The target is a DUF2513 domain-containing protein from Neisseria, or possibly one domain of it. The site is a largely helical surface that mixes aromatic and aliphatic side chains with polar and charged ones, and the binder is a 92-residue minibinder with three helices.

Target sequence: MKRGWDLIREILTALEEADGTDVRLMAKDFPDWPSESVSYHLWLLIQSGLIVGRCNHDMPRKGFQCYGVCMTWTGQEFLAAVRSDTAWKKIKTLLKNKAVDLSYESIKSAALEALKSSF

Starting binder: SREERERLKREFREAALEAIEALDEIPGDSQANRDYKALNGFFLVVSQVIFQELMRKAAAGEGDVEEIFERARRIIENLREAIERARRRAAQ

The predicted pose of the binder on its target:
Amino acid sequence: MKRGWDLIREILTALEEADGTDVRLMAKDFPDWPSESVSYHLWLLIQSGLIVGRCNHDMPRKGFQCYGVCMTWTGQEFLAAVRSDTAWKKIKTLLKNKAVDLSYESIKSAALEALKSSF
Amino acid sequence: SREERERLKREFREAALEAIEALDEIPGDSQANRDYKALNGFFLVVSQVIFQELMRKAAAGEGDVEEIFERARRIIENLREAIERARRRAAQ
């Protein structure tokens, strides 16, 4: 996932820059990344509701292709937060500056603790 | 109002806990499932940070309170949509 976060940020940024156009972003639009990796991350973003787009299959397989059309409101909030120095600092504090492993289990543990103390 | 802030905090807490339950139901047996859970777990953390800042601003009278509450309600709504997606994925 570490390199996947960089690609996710690049995809969201590219969709932000393409806003208001008829552009559909796909693997060829990210030539510095393996095509399969781009398609995989587009699929993850679509499945997670961060972008609007479509894939030729329900899940990754040979010949898997996806395109992204735009960010949802959720995607815009996500991108804004990860680019804001202030919000990013608070996110790292919530995760207790243990960003080395952004596994679900470590993220879940931090989120649960924050919910107990803040809400 | 203070009453609205407290109501929104309760709603957010309930949605966040349910989102964690929904993600926990997704098996961690494939890379795709592990990545999905990590991304959505991180999205939950982002949501908590934004929501907390919105509640702080509302309590401090910083900015347009109605706009703050609308944005807070949107965050809760987005979490509920994420719960539905996670539940559908877990059912597959």

All structures and binding outcomes here come from computer prediction, and none is measured. Each trial adds mutations to the parent sequence, the best binder up to that point, and is compared with it.

Trial 1 makes K37L+F42M in the binder's second helix, and predicted affinity is about the same. Leucine rests against the target's Tyr104, as lysine does. Phe42 fills a hydrophobic pocket in the target, where methionine retains Trp5, Phe78 and Leu95 but loses Val82, Trp88 and Ile91. A flexible nonpolar substitute seems tolerable here, though the parent sequence stays unchanged.

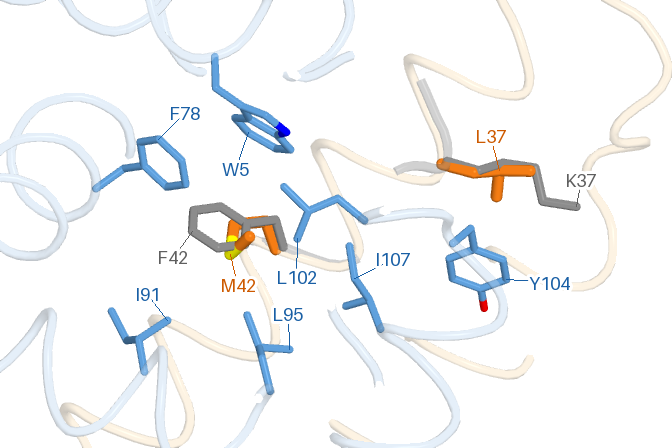
K37L+F42M near the target's Trp5, Phe78, Leu95 and Tyr104, with old side chains in gray, new ones in orange and target residues in blue. The close-ups each come from a single predicted structure, whose polar contacts are dashed; only those that persist from model to model count as bonds in the text.

In trial 2, A38T+F43N is predicted to improve binding. Both sit in the second helix. Ala38 only grazes the target, whereas threonine forms a hydrogen bond to the backbone of the target's Tyr104. Position 43 trades a ring lying against the target's Thr74 for a smaller amide against Phe78, and the binder's Leu39 now reaches Phe78 too. The new bond and a closer fit could both contribute, and the pair enters the parent sequence.

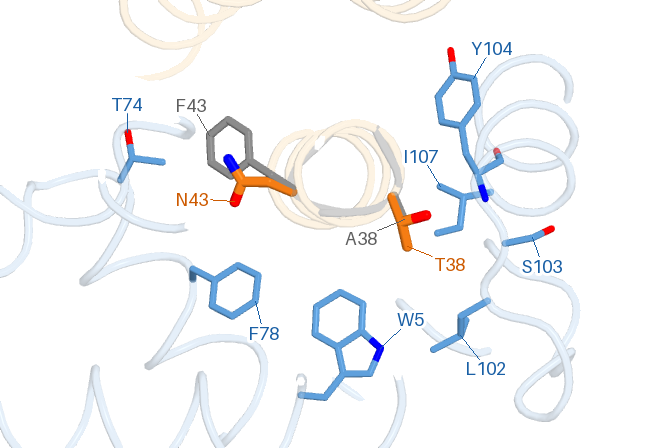
A38T+F43N with the target's Thr74, Phe78 and Tyr104.

Trial 3 adds R13K+G41A, and computed binding goes up. In the first helix, Lys13 keeps arginine's contact with the target's terminal Phe119 and adds a hydrogen bond to its backbone. In the second, Gly41 hardly reaches the target, while alanine's methyl meets Tyr104 and Ile107. Alanine also generally suits a helix better than glycine. Either mutation could be responsible, and both join the parent sequence, which now carries A38T+F43N+R13K+G41A.

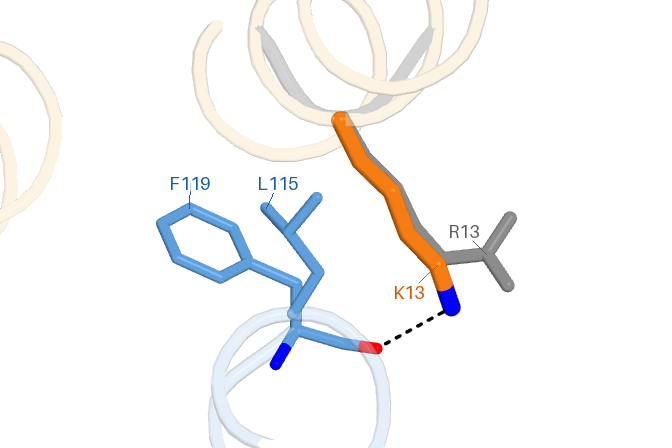
R13K beside the target's Leu115 and Phe119.

With K13R+D35E in trial 4, predicted affinity is much lower. Restoring arginine removes the backbone bond to the target's Phe119. Asp35, in the second helix, hydrogen bonds to the target's Tyr40 and lies against Leu44, but the longer glutamate meets Trp43 instead. The binder's Tyr36 also loses the target's Leu44 and Gln47. Keeping the charge may not be enough when the reach changes, and the pair is discarded.

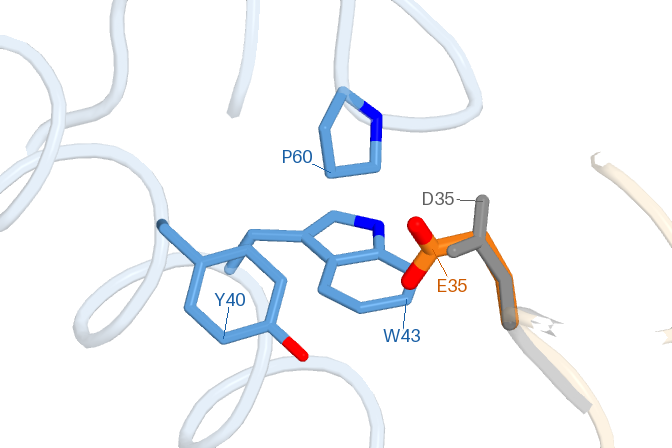
D35E near the target's Tyr40, Trp43 and Pro60, with the old binder laid onto the new pose.

Trial 5, D24T+N43D, leaves computed binding essentially level. Asp24, in the first helix, forms a salt bridge with the target's Lys108 but also sits near the like-charged Glu105. Threonine hydrogen bonds to Lys108 and keeps the bonds to Tyr104, so losing an attraction and a repulsion may balance out. Asp43 touches the target's Phe78 as asparagine does. Neither mutation is kept.

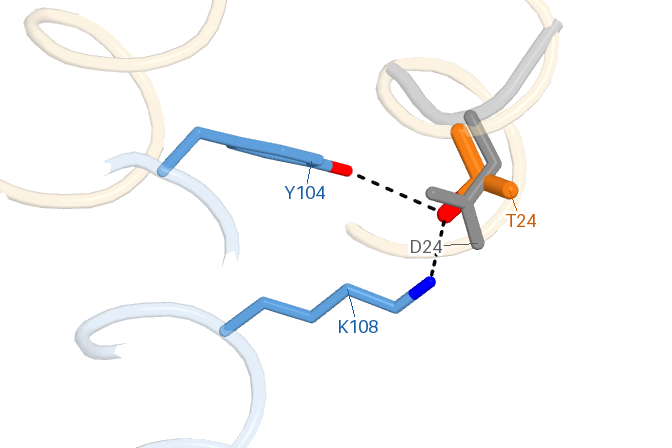
D24T with the target's Tyr104 and Lys108.

K13R+A41P, in trial 6, is predicted to impair binding severely. Arginine again lacks the bond to the target's Phe119. Proline still touches the target's Tyr104 and Ile107, but it cannot donate the backbone hydrogen bond a helix needs. Local distortion might explain why the binder's Thr38 loses its bond to Tyr104 and Phe42 loses Ile107. The parent sequence stands.

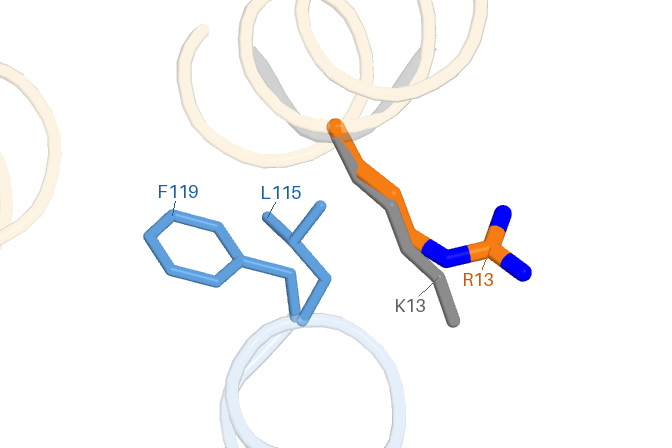
K13R next to the target's Leu115 and Phe119.

Trial 7 puts A32G+D35P into the second helix, and computed binding goes down sharply. Glycine gives up alanine's contact with the target's Trp43, while proline leaves Tyr40 and Leu44 for Trp43 and Met59. The binder shifts on the target, loosening Tyr36 and breaking the Thr38 hydrogen bond. Both new residues tend to destabilize helices, which may compound the loss of aspartate. Both are dropped.

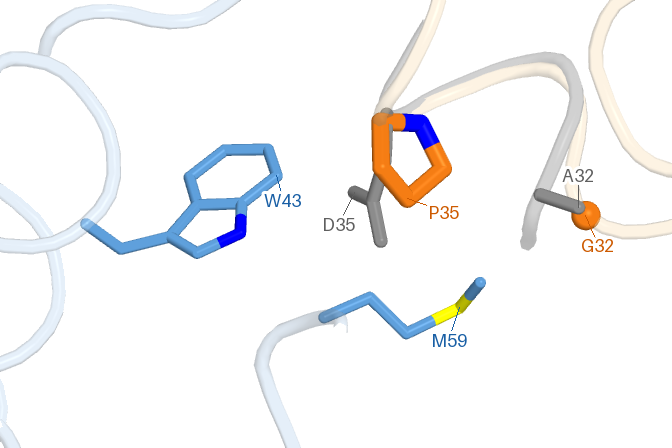
A32G+D35P by the target's Trp43 and Met59, with the old binder superimposed on the new pose.

For F42H+Q52D in trial 8, predicted affinity is lower. Histidine is aromatic, but smaller and more polar than phenylalanine, and it keeps only Trp5 and Phe78 of the target's pocket. Farther along the second helix, Gln52 hydrogen bonds to the target's Ser118 and rests on Phe119, both of which the shorter aspartate scarcely reaches. Either loss could matter, and the pair is set aside.

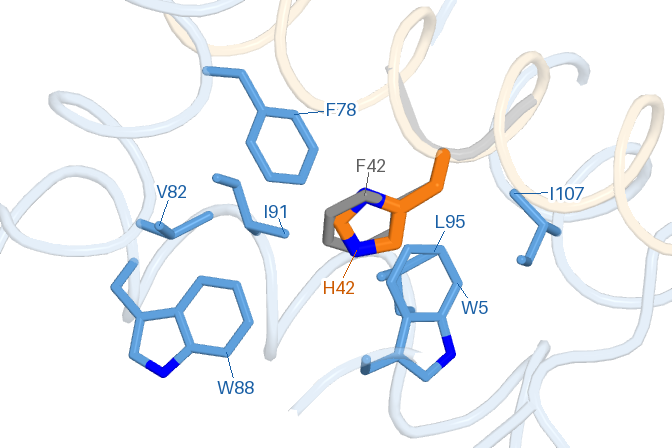
F42H among the target's Trp5, Phe78, Val82, Trp88, Ile91, Leu95 and Ile107.

Trial 9 brings F12Y+V49A, and computed binding goes down. In the first helix, tyrosine preserves phenylalanine's contacts with the target's Leu115 and Phe119. In the second, alanine largely withdraws from the target's Lys90 and Ile91, which valine covers. That lost nonpolar contact is the more visible explanation, although a cost from tyrosine's hydroxyl cannot be excluded. The parent sequence is retained.

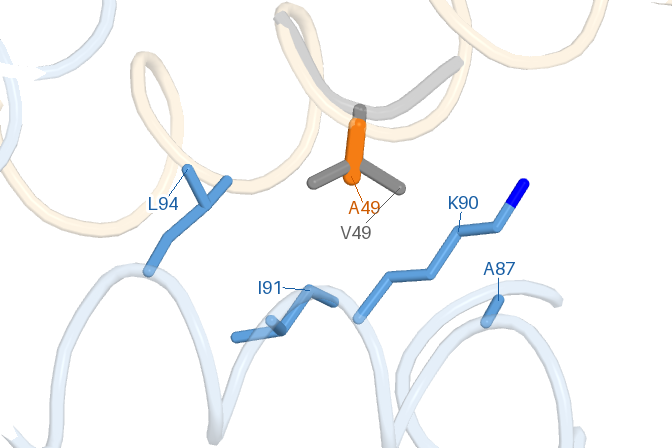
V49A facing the target's Ala87, Lys90, Ile91 and Leu94.

In trial 10, A32G+V45M is predicted to impair binding. Glycine once more loosens contact with the target's Trp43. Methionine, midway along the second helix, keeps valine's partners on the target, Leu94 and Leu95, and extends to Ala110 and Ala111. Its extra reach may be outweighed by glycine's cost, or may itself crowd the site. Neither goes forward.

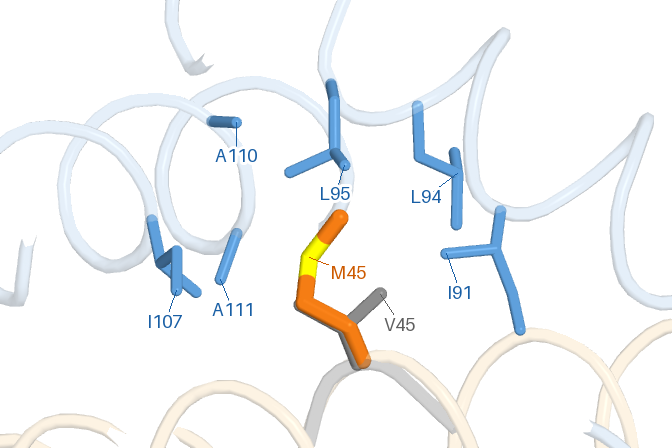
V45M with the target's Leu94, Leu95, Ala110 and Ala111.

Trial 11 places F12Q+L23N in the first helix, and predicted affinity is far lower. Phe12 lies against the target's Leu115 and Phe119, and Leu23 against Tyr104, but the replacement amides only brush these residues. The backbone bonds made by the binder's Lys13 and Thr38 also disappear. This helix probably relies on nonpolar contact to stay seated, and the pair is rejected.

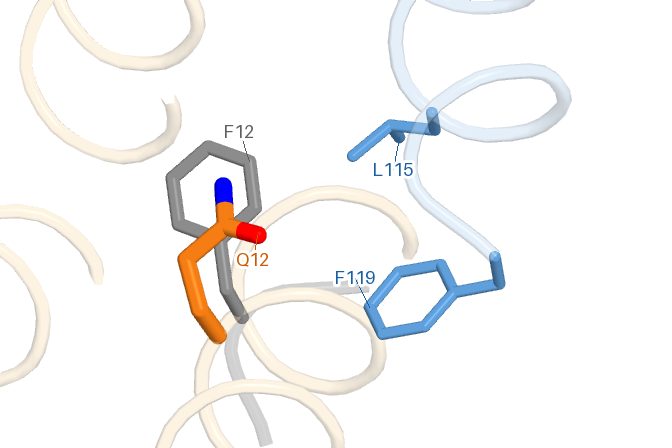
F12Q beside the target's Leu115 and Phe119.

Computed binding goes down with K9L+D35N in trial 12. Leu9, in the first helix, touches the target's Phe119 just as lysine does. Asparagine is nearly aspartate's shape, yet it leaves the target's Tyr40 and Leu44 for Trp43, and the binder shifts. Glutamate and proline abandon the same partners, suggesting that both aspartate's length and its charge matter, though each replacement comes with another mutation. The parent sequence is unchanged.

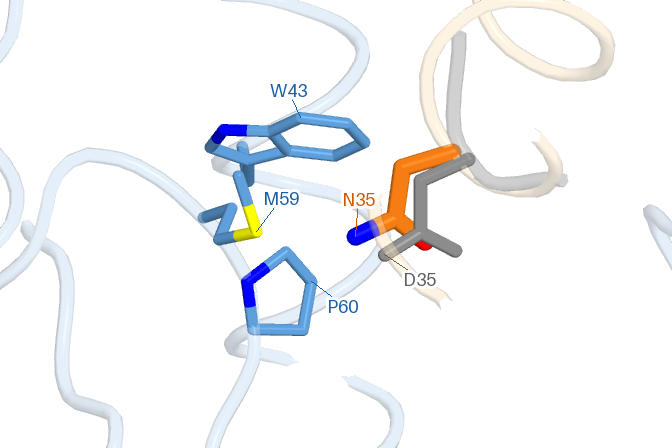
D35N near the target's Trp43, Met59 and Pro60, with the old binder overlaid on the new pose.

Trial 13, D24F+E53L, makes little difference to predicted affinity. Phe24 replaces polar bonds with nonpolar contact against the target's Tyr104 and Lys108. In the second helix, Leu53 lies along the target's Lys90, where glutamate forms a salt bridge. Lysine's long hydrocarbon stem can accommodate greasy neighbors, which may offset the lost charge pairs. The mutations are not adopted.

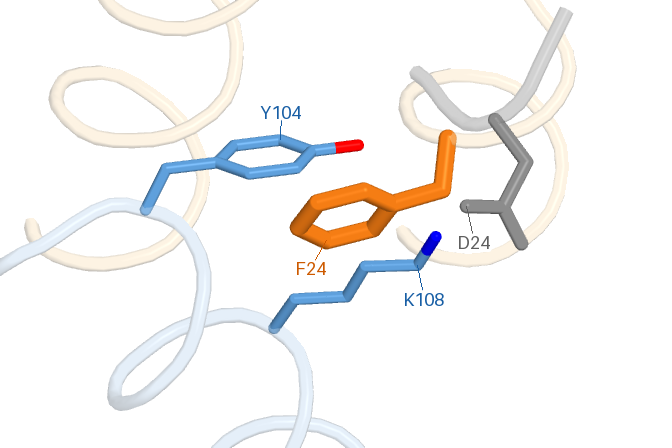
D24F against the target's Tyr104 and Lys108.

With K13V+V46W in trial 14, predicted affinity is lower. Valine touches the target's Phe119 but cannot make lysine's hydrogen bond. In the second helix, tryptophan exchanges valine's contact with the target's Phe78 for Ala81, Ala87, Ile91 and a backbone bond to Glu77. Meanwhile, the binder's Phe42 loses Ile107, Val45 loses Leu94, and Glu53 loses its salt bridge. The large ring may be displacing its neighbors, and the pair is left behind.

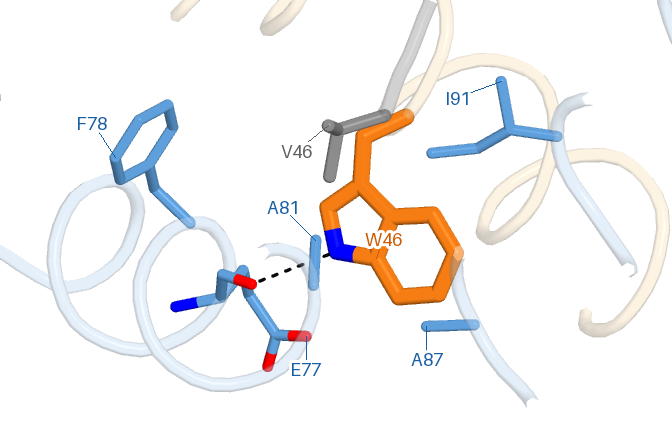
V46W among the target's Glu77, Phe78, Ala81, Ala87 and Ile91.

Trial 15 makes E53D+N78G, and computed binding holds steady. The shorter aspartate still pairs with the target's Lys90. In the binder's third helix, glycine removes Asn78's hydrogen bond to the target's Thr74. That bond also vanishes in trial 1 with no clear penalty, so it appears dispensable. The parent sequence stays.

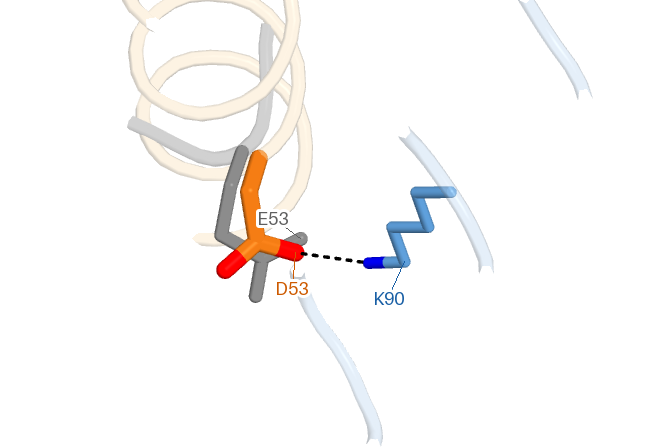
E53D with the target's Lys90.

In trial 16, A32V+F42K is predicted to impair binding. Valine maintains alanine's contact with the target's Trp43. Lysine retains only Trp5 and Ile107 in the pocket, and the binder's Leu39 loses the target's Trp5 and Phe78. Placing a charge among hydrophobic side chains is the likely cost, and the mutations are discarded.

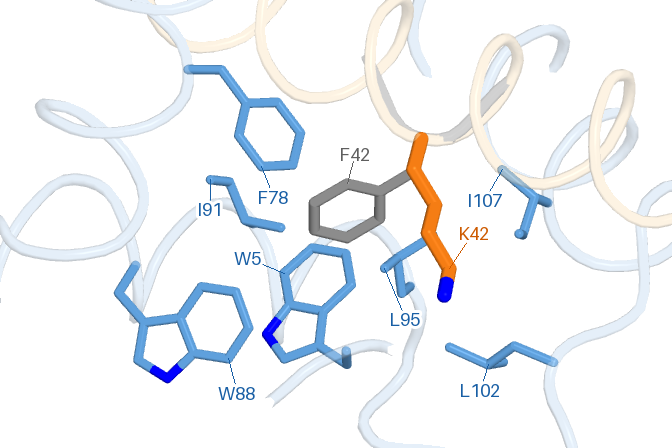
F42K amid the target's Trp5, Phe78, Trp88, Ile91, Leu95 and Ile107.

The best design overall is the one from trial 3, carrying R13K+A38T+G41A+F43N. Its predicted affinity is far higher than the starting binder's, and its interface is modelled with confidence.

Final binder: SREERERLKREFKEAALEAIEALDEIPGDSQANRDYKTLNAFNLVVSQVIFQELMRKAAAGEGDVEEIFERARRIIENLREAIERARRRAAQ

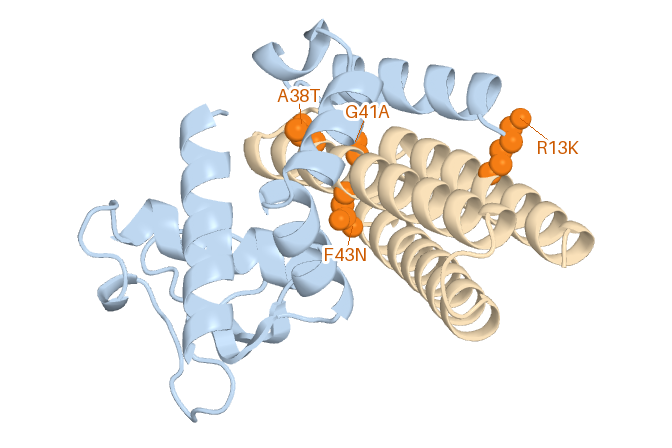
The final complex, with the target in pale blue, the binder in pale orange and side chains that differ from the start as orange spheres.

Because every trial changes a pair of residues, lessons about single positions remain inferences. The predictions favor a second helix that fills the target's hydrophobic surface. Binder position 42 suits a large nonpolar side chain in the pocket around the target's Trp5 and Phe78: phenylalanine fits, methionine is tolerated, and designs with histidine or lysine fare worse. Valines at 45, 46 and 49 cover the adjoining surface, and the size changes tried there bring no gain. In the first helix, Phe12 and Leu23 supply nonpolar contact with the target's Leu115, Phe119 and Tyr104.

The favored polar residues on the binder are Asp35 for the target's Tyr40, Thr38 for the backbone of Tyr104, Lys13 for the backbone of Phe119, and Gln52 for Ser118. Alanine suits binder position 41, and asparagine or aspartate suits 43, while 24, 53 and 78 appear forgiving. The predictions argue against replacing Asp35, making the hydrophobic anchors polar, or introducing proline or glycine into the second helix.